# A nanobody against a T9SS type A sorting domain-containing protein

Our target is a T9SS type A sorting domain-containing protein from Lentimicrobium sp., possibly a single domain of it. The site is a set of strands with exposed hydrophobic side chains, bordered by loops.

The target sequence: MDFQTGTDQQYPLFASQLNIFPNPVNASGNFSFNAPGSGTAELSLFDLAGKKVAHNSLPISTPGMRSLALNQVFGNLKAREGLYILEVKSDEFRVSGKAIIE

The starting nanobody: QVQLQESGGGLVQAGGSLRLSCAASGSISSFWAVGWYRQAPGKQRELVAHSTDNGYTLYADSVKGRFTISRDNAKNTVYLQMNSLKPEDTAVYYCNAVRVDSYGPREVYWGQGTQVTVSS

Computed backbone of the complex, before any changes:
């Protein structure tokens, strides 16, 4: 089974399941992630001191890849320029990404 | 687990320079971001500077053009070069390091702090 060898070319999608684009990102920026199951996802933005600076909840009715706009999930981000960690977490999974907001 | 230790603080006259160092007990090459924060008496801790693993830097407006963050991965050390110091820069300076694993918990590490005092 070719996938068992774990080459970087075959695994970048799994290793970067939370993608932020563009990065640096502005008010029209997006992120994507693969939801392995249904349920409620908690979406959080943390500063690099560890403080949660934004949060929202998203129902997941269908597993799979999805893309969301940062400003629709977290509201107006332009007063929040900086380095952040974007986390999507549910009972079944956690994924994180590195956000540079301009 | 990584430990961070700051050094290089002290007393300096306004207009002077200091270089802070932050030594890590383990490799810093795996950290997404390293940075410096400061806390003056009676104030909240504030960001001074960050540097990411690919060289993106961010500075507080109050220090832009005067302070420079850098890192030396071979020495596992983060630096803050502080020039044109003002009395308002007086604070305890803390370094931090942040690792982001795509599937694991966030890791944020802090140093113990070093005092910088700028006399007028």
């Amino acid at each position: 089974m070719d996938f068992q060898t774990g080459t970087d070319q075959q695994y970048p999608l799994f290793a970067s399941q939370l993608n932020i684009f563009p990065n640096p990102v502005n008010a029209s920026g997006n992120f994507s992630f693969n939801a392995p199951g249904s349920g409620t996802a908690e979406l959080s933005l943390f500063d690099l001191a560890g403080k949660k600076v934004a949060h929202n909840s998203l129902p997941i009715s269908t597993p799979g890849m999805r893309s969301l706009a940062l400003n629709q999930v977290f509201g107006n981000l332009k007063a929040r320029e900086g380095l952040y960690i974007l986390e999507v977490k549910s009972d079944e999974f956690r994924v994180s990404g590195k956000a540079i907001i301009e | 687990q990584v430990q961070l230790q700051e050094s290089g603080g002290g007393l300096v006259q306004a207009g002077g320079s200091l270089r802070l160092s932050c030594a890590a007990s383990g490799s810093i090459s795996s950290f997404w971001a390293v940075g410096w924060y400061r806390q003056a008496p009676g104030k909240q801790r504030e960001l001074v500077a960050h540097s990411t693993d690919n060289g993106y830097t961010l500075y507080a407006d109050s220090v832009k053009g005067r302070f420079t963050i850098s890192r030396d991965n071979a020495k596992n050390t983060v630096y803050l070069q502080m020039n044109s110091l003002k009395p308002e820069d007086t604070a305890v300076y803390y370094c931090n390091a942040v690792r982001v694993d795509s599937y694991g918990p966030r890791e944020v590490y802090w140093g113990q702090g070093t005092q910088v005092t700028v006399s007028s």

Every structure and every effect on binding here comes from a computational model, with nothing measured. Residues are numbered sequentially along each chain, without an antibody numbering scheme.

At the start, the binder's Trp32 in CDR1 and His50, Thr52 and Tyr56 in CDR2 gather around target Leu83. CDR3 covers target Ile85 and Ser96, while framework residues Tyr37 and Trp110 meet target Ala49. We compare each candidate with its parent, the best design so far.

## Histidine 50 to glutamate and valine 100 to proline

The predicted effect of this pair is strongly negative. In the parent, His50 rests on target Leu48 and Leu83, and Val100 on Ile85 and Lys98. The candidate has no reliable pose. Proline restricts the backbone and glutamate adds a charge, but this candidate cannot separate their effects.

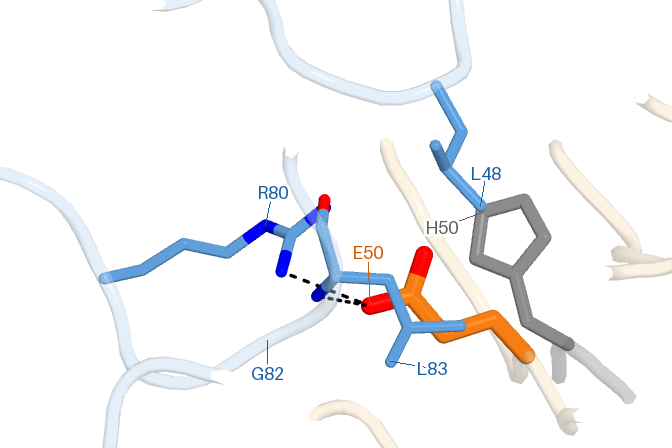
Histidine 50 to glutamate, with the old side chain in gray, the new in orange, and target Leu48, Arg80, Gly82 and Leu83 in blue. These views use one predicted model apiece and draw its polar contacts as dashes; the text counts only contacts that most of the models share.

## Tryptophan 32 to glutamine and leucine 58 to arginine

The calculation heavily disfavors these substitutions. Trp32 spans target Leu48, Leu83, Tyr84 and Lys98, while framework Leu58 lies against Gly82. With both replaced, the model cannot place the binder with confidence. Losing the broad aromatic ring is a plausible cause, though the arginine may contribute.

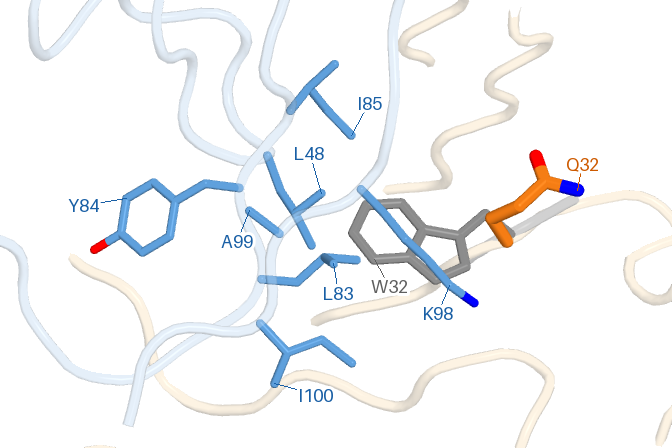
Tryptophan 32 to glutamine, near target Leu48, Leu83, Tyr84 and Lys98.

## Valine 100 to glycine and tyrosine 103 to glutamate

This CDR3 pair is expected to reduce affinity greatly. Val100 covers target Ile85 and Lys98, and Tyr103 lies against Gln17 and Val95 while hydrogen bonding to the Phe14 backbone. No dependable pose emerges, perhaps because both substitutions strip packing surface from the loop.

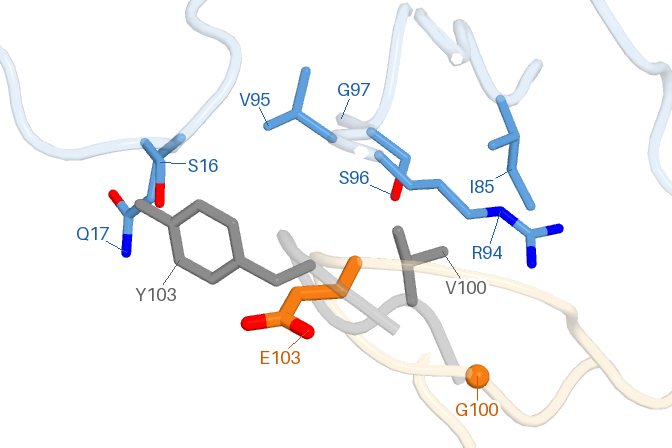
Valine 100 to glycine and tyrosine 103 to glutamate, with target Gln17, Ile85 and Val95.

## Tryptophan 32 to tyrosine and tyrosine 103 to serine

The candidate is computed to be highly unfavorable. Tyr32 keeps target Leu48 and Lys98, reaches Ile85 and hydrogen bonds to the Tyr84 backbone, but leaves Leu83. Ser103 gives up the old tyrosine contacts and only grazes target Arg94. A new salt bridge from binder Asp53 to target Lys98 apparently cannot compensate.

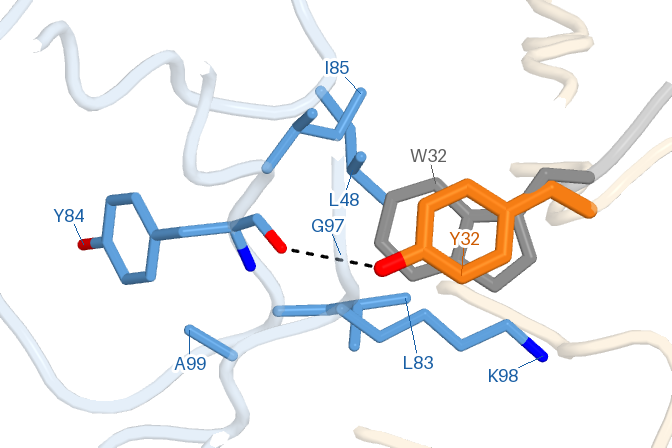
Tryptophan 32 to tyrosine, among target Leu48, Leu83, Tyr84, Ile85 and Lys98.

## Leucine 58 to asparagine

Here the predicted effect is negative. Leucine sits against target Gly82, whereas asparagine only brushes Glu81 and Gly82. The likely cost is a small patch of packing, with no hydrogen bond to replace it.

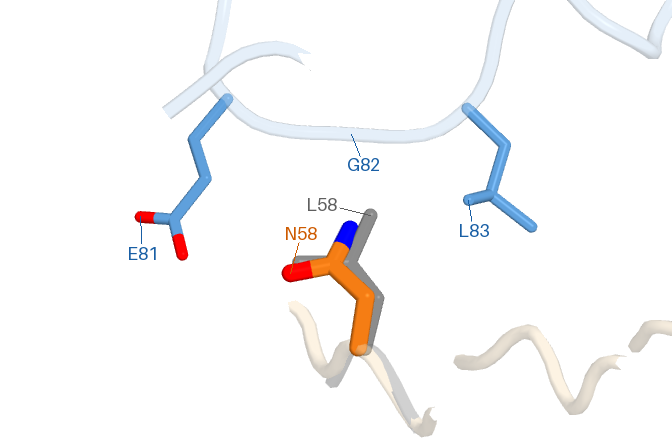
Leucine 58 to asparagine, beside target Glu81, Gly82 and Leu83.

## Threonine 52 to serine

This substitution is disfavored by the calculation. Both side chains contact target Leu83, and binder Leu58 moves from target Gly82 to Glu81. Serine lacks threonine's methyl group, so it may cover the hydrophobic Leu83 less completely.

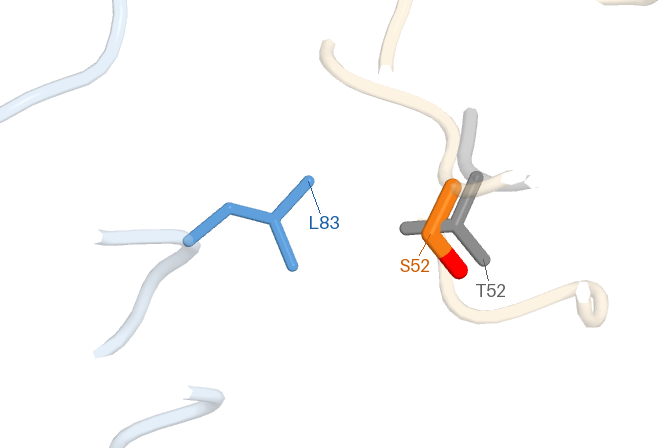
Threonine 52 to serine, next to target Leu83.

## Tryptophan 32 to leucine

On its own, this substitution is expected to reduce affinity sharply. The parent's ring bridges target Leu48, Leu83, Tyr84 and Lys98, and with leucine the pose becomes uncertain. We can infer that hydrophobicity alone is insufficient here.

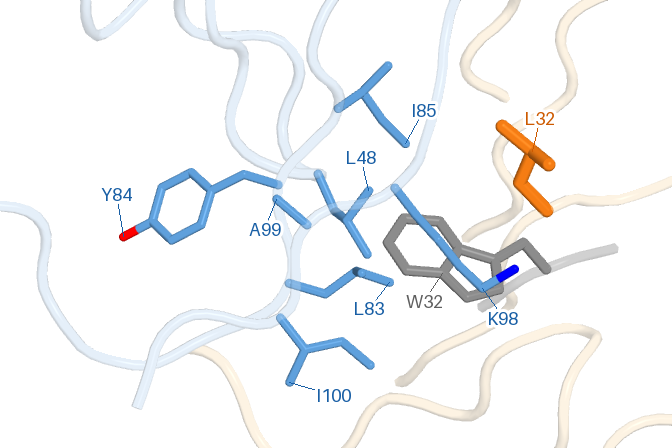
Tryptophan 32 to leucine, with target Leu48, Leu83, Tyr84 and Lys98.

## Serine 102 to tryptophan and arginine 106 to isoleucine

Together, these are computed to be very unfavorable. Ser102 pairs its backbone with that of target Ser96, a bond Trp102 exchanges for packing against Ser16 and Gln17. Ile106 retains target Ile85 but loses arginine's contact with Phe46 and its salt bridge to Glu87. Either change could unsettle CDR3.

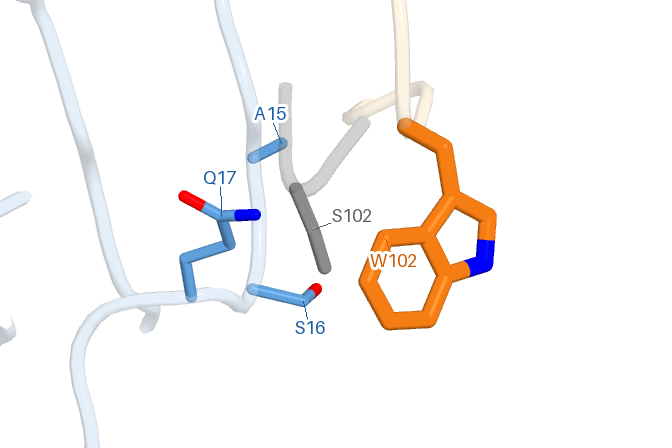
Serine 102 to tryptophan near target Ala15, Ser16 and Gln17, with the parent overlaid on the new pose.

## Tryptophan 32 to isoleucine

The predicted effect is large and negative. No trustworthy pose replaces the one in which Trp32 lies across target Leu48, Leu83, Tyr84 and Lys98. As with leucine, a branched side chain seems a poor substitute for a wide, flat ring.

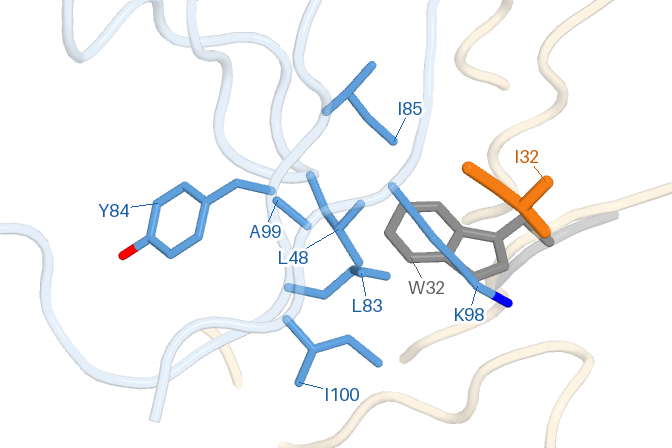
Tryptophan 32 to isoleucine, with target Leu48, Leu83, Tyr84 and Lys98.

## Leucine 58 to histidine

The calculation is essentially indifferent to this substitution, so the parent stays. Histidine preserves the contact with target Gly82 and adds Glu81. This position appears to accept a more polar residue that still reaches the target.

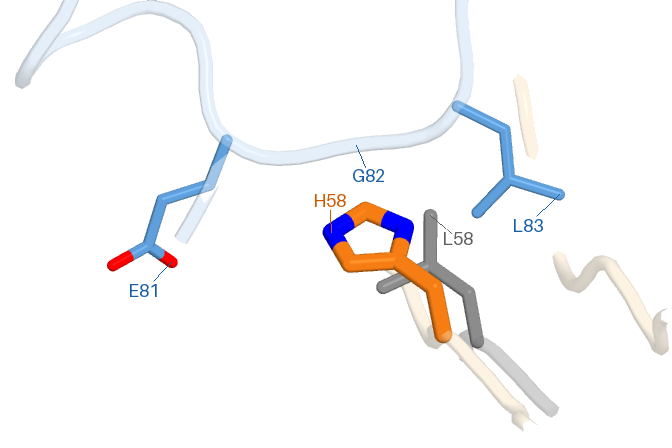
Leucine 58 to histidine, beside target Glu81, Gly82 and Leu83.

## Aspartate 101 to asparagine

The predicted effect is about neutral, and the substitution is not kept. Either residue only skims target Ser96, so the charge seems to matter little. Elsewhere, binder Trp32 gains target Ile100 and binder Leu58 gains Glu81, without evident benefit.

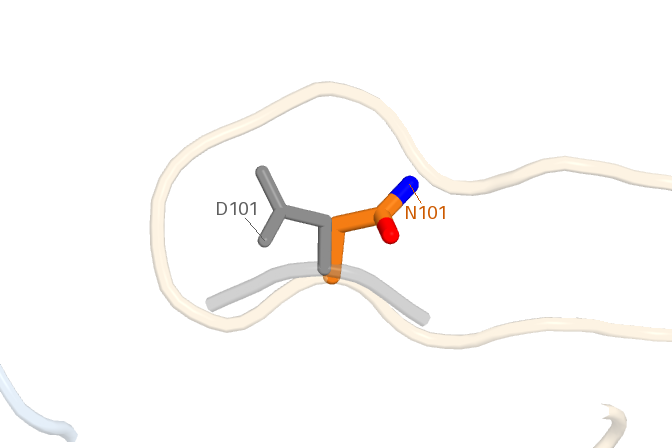
Aspartate 101 to asparagine, with no target residue close enough to draw.

## Histidine 50 to glutamate

This substitution is expected to enhance affinity, and the candidate becomes the parent. Glu50 gives up histidine's contact with target Leu48 but stays against Leu83, hydrogen bonds to its backbone and forms a salt bridge with Arg80. Those polar partners probably explain why a charge suits the edge of a hydrophobic patch.

Meanwhile, binder Tyr103 gains a hydrogen bond to the target's Ser16 backbone, and binder Tyr37 loses its bond to Ala49. Looking back, our first candidate probably suffered from Pro100, alone or in combination.

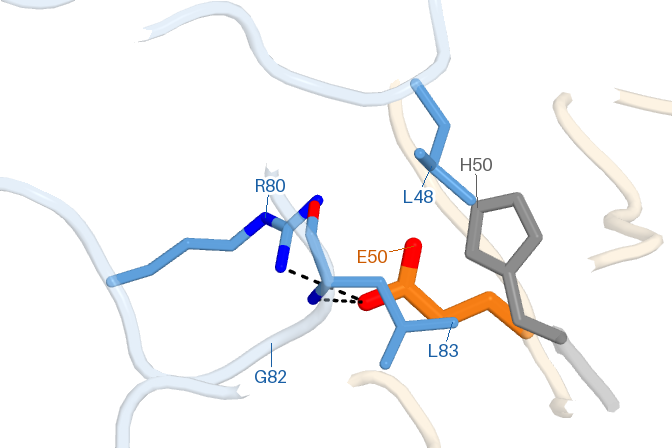
Histidine 50 to glutamate, with target Leu48, Arg80, Gly82 and Leu83.

## Valine 108 to isoleucine

The calculation favors this substitution, which is carried forward with Glu50. In CDR3, Val108 grazes target Leu48, and isoleucine extends that light contact to Ala49 and Gly50. Binder Tyr37 recovers its bond to the Ala49 backbone, and binder Val100 gains target Ser96. With so little direct contact, the benefit may be indirect.

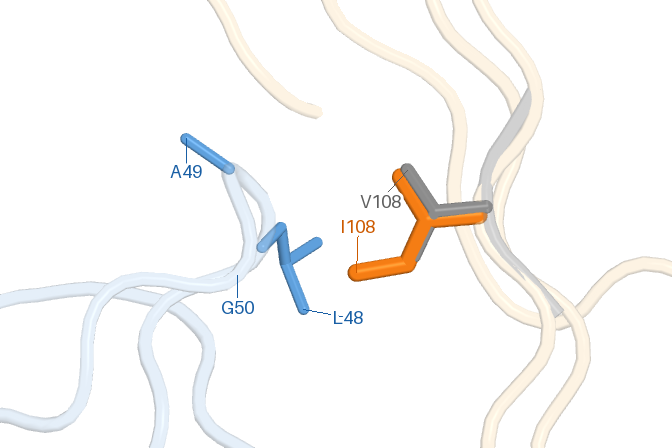
Valine 108 to isoleucine, near target Leu48, Ala49 and Gly50.

## Leucine 58 to asparagine, with Glu50 and Ile108 present

This time the substitution is computed to be roughly neutral, and leucine stays. Asn58 trades packing against target Glu81 for a hydrogen bond to its backbone, while binder Tyr56 loses a bond to Glu81. The new bond may explain why asparagine costs less in this parent than in the starting design.

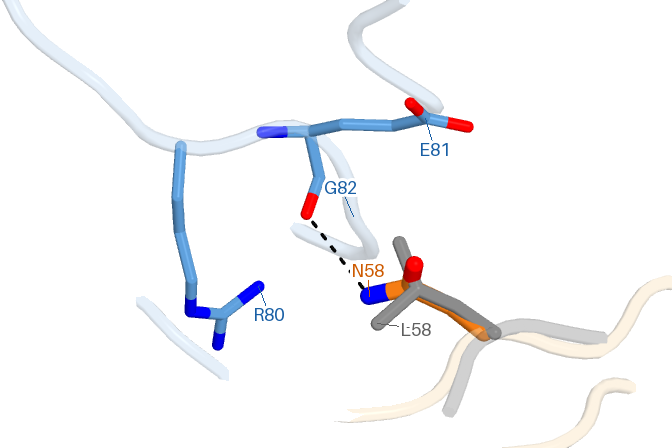
Leucine 58 to asparagine, beside target Arg80, Glu81 and Gly82.

## Asparagine 96 to valine and tyrosine 103 to tryptophan

The pair is strongly disfavored by the calculation. Valine's side chain cannot reproduce the hydrogen bond from Asn96 to the target's Leu48 backbone. Trp103 lies against target Pro12 and Ser16, losing tyrosine's bond to Phe14 and its contacts with Gln17 and Val95. Both positions lose a polar anchor, so we cannot single out either.

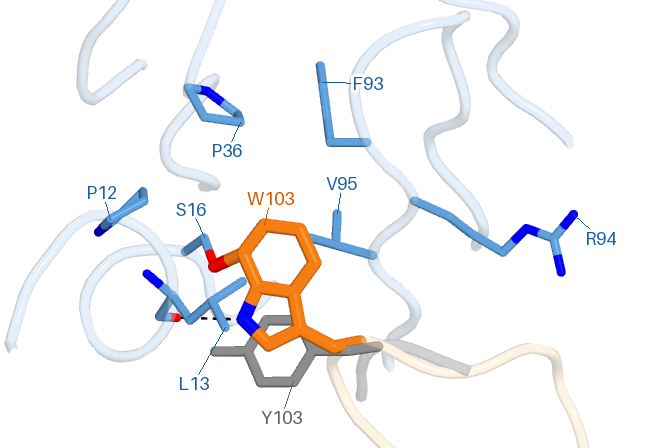
Tyrosine 103 to tryptophan, with target Pro12, Ser16 and Val95.

## Glycine 104 to serine and arginine 106 to alanine

The predicted effect is positive, and both substitutions join the parent. Gly104 hardly reaches target Arg94 and Ser96, whereas Ser104 pairs backbone to backbone with Ser96. Ala106 loses target Phe46 and the Glu87 salt bridge, but keeps Ile85 and bonds to Ser96 through its own backbone.

The binder's Asp101 backbone also gains a bond to target Ser96, as Ser102 loses its own. CDR3 seems to settle differently along this strand, enough to outweigh a salt bridge, though the credit belongs to the pair.

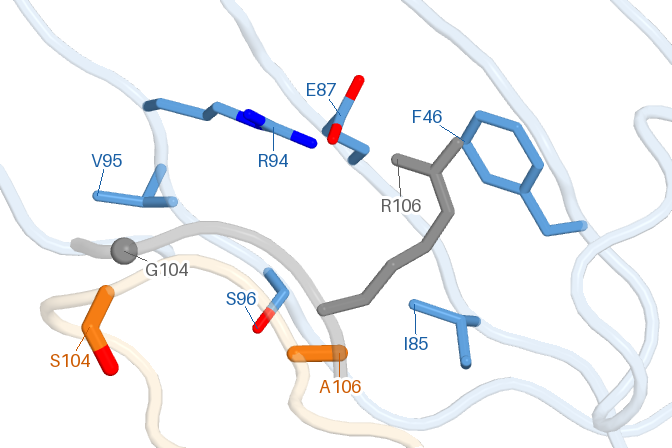
Glycine 104 to serine and arginine 106 to alanine, with target Phe46, Ile85, Glu87, Arg94 and Ser96.

## Asparagine 96 to phenylalanine

This candidate is computed to be unfavorable. The ring rests against target Leu48, but asparagine's hydrogen bond to that residue's backbone is gone. That suggests the bond is worth more than added hydrophobic contact, which also fits the earlier candidate carrying valine here.

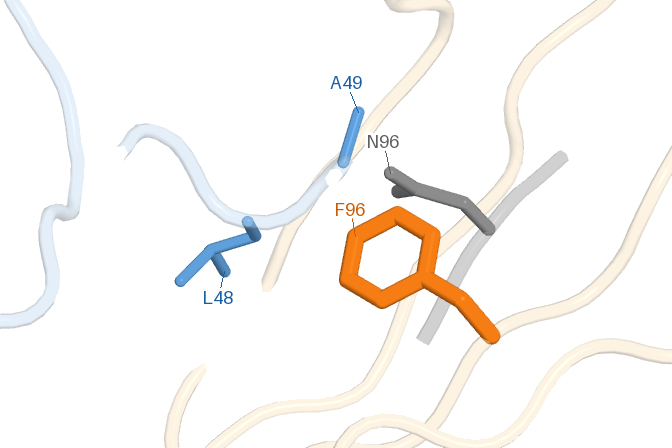
Asparagine 96 to phenylalanine, near target Leu48 and Ala49.

## Serine 51 to leucine

Leucine at this CDR2 position is expected to reduce affinity. Both residues make only marginal contact with target Leu83, and farther away binder Ser102 loses its packing against target Leu18. The contacts offer no clear explanation.

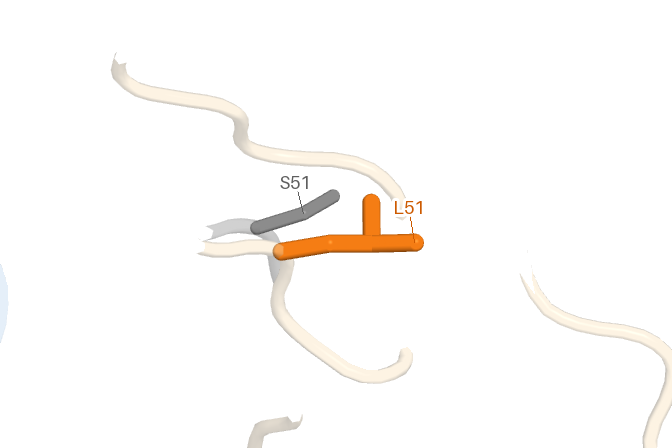
Serine 51 to leucine, with no target residue near enough to show.

## Valine 100 to tyrosine

The calculation disfavors this substitution. Val100 lies along target Ser96, Gly97 and Lys98. Tyrosine reaches Leu13, Phe14, Ala15 and Ile85, and hydrogen bonds to Ser96 and the Gly97 backbone. However, the pose shifts: binder Trp32 leaves target Tyr84 while gaining other neighbors, Val98 leaves target Ile85, and Asp101 loses its bond to target Ser96. The larger ring may win its contacts at the expense of the surrounding fit.

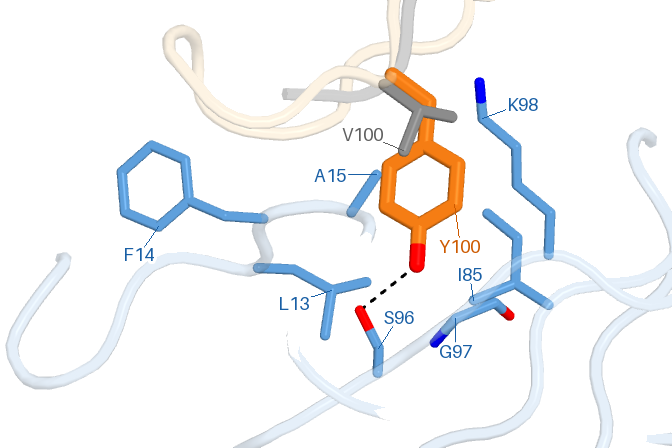
Valine 100 to tyrosine near target Phe14, Ile85, Ser96, Gly97 and Lys98, with the parent overlaid on the new pose.

## The final design and what this target wants

The best design carries histidine 50 to glutamate, glycine 104 to serine, arginine 106 to alanine and valine 108 to isoleucine. It is computed to be far more favorable than the start, and its interface is predicted with confidence.

Its sequence: QVQLQESGGGLVQAGGSLRLSCAASGSISSFWAVGWYRQAPGKQRELVAESTDNGYTLYADSVKGRFTISRDNAKNTVYLQMNSLKPEDTAVYYCNAVRVDSYSPAEIYWGQGTQVTVSS

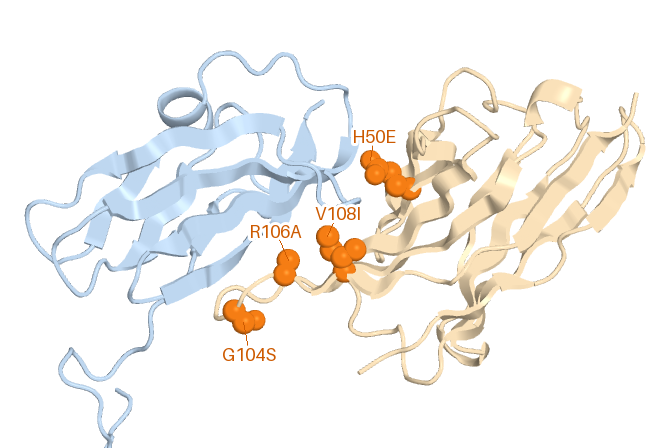
The final complex, with the target in pale blue, the binder in pale orange, and side chains that differ from the start as orange spheres.

So what do the predictions favor? On the hydrophobic patch around target Leu83 and Ile85, they favor a broad tryptophan at binder position 32, supported by Thr52, Tyr56 and Val98. At its rim, they favor polar side chains with specific partners: binder Glu50 for target Arg80 and the Leu83 backbone, and binder Asn96 for the target's Leu48 backbone.

Along the strand bearing target Ser96, they favor a CDR3 that bonds through its backbone, with a compact Val100 and the small pair Ser104 and Ala106. Binder Ile108 ends up against target Ile85. Binder Tyr103, beside target Gln17, looks worth keeping, although it is only ever replaced alongside another residue. Binder position 58 is more tolerant, depending on its surroundings.

The predictions argue against shrinking the binder's Trp32 or Thr52, making position 96 hydrophobic, putting leucine at 51, or placing tyrosine, and probably proline, at 100. On this target, they favor added contacts most when the overall fit is preserved.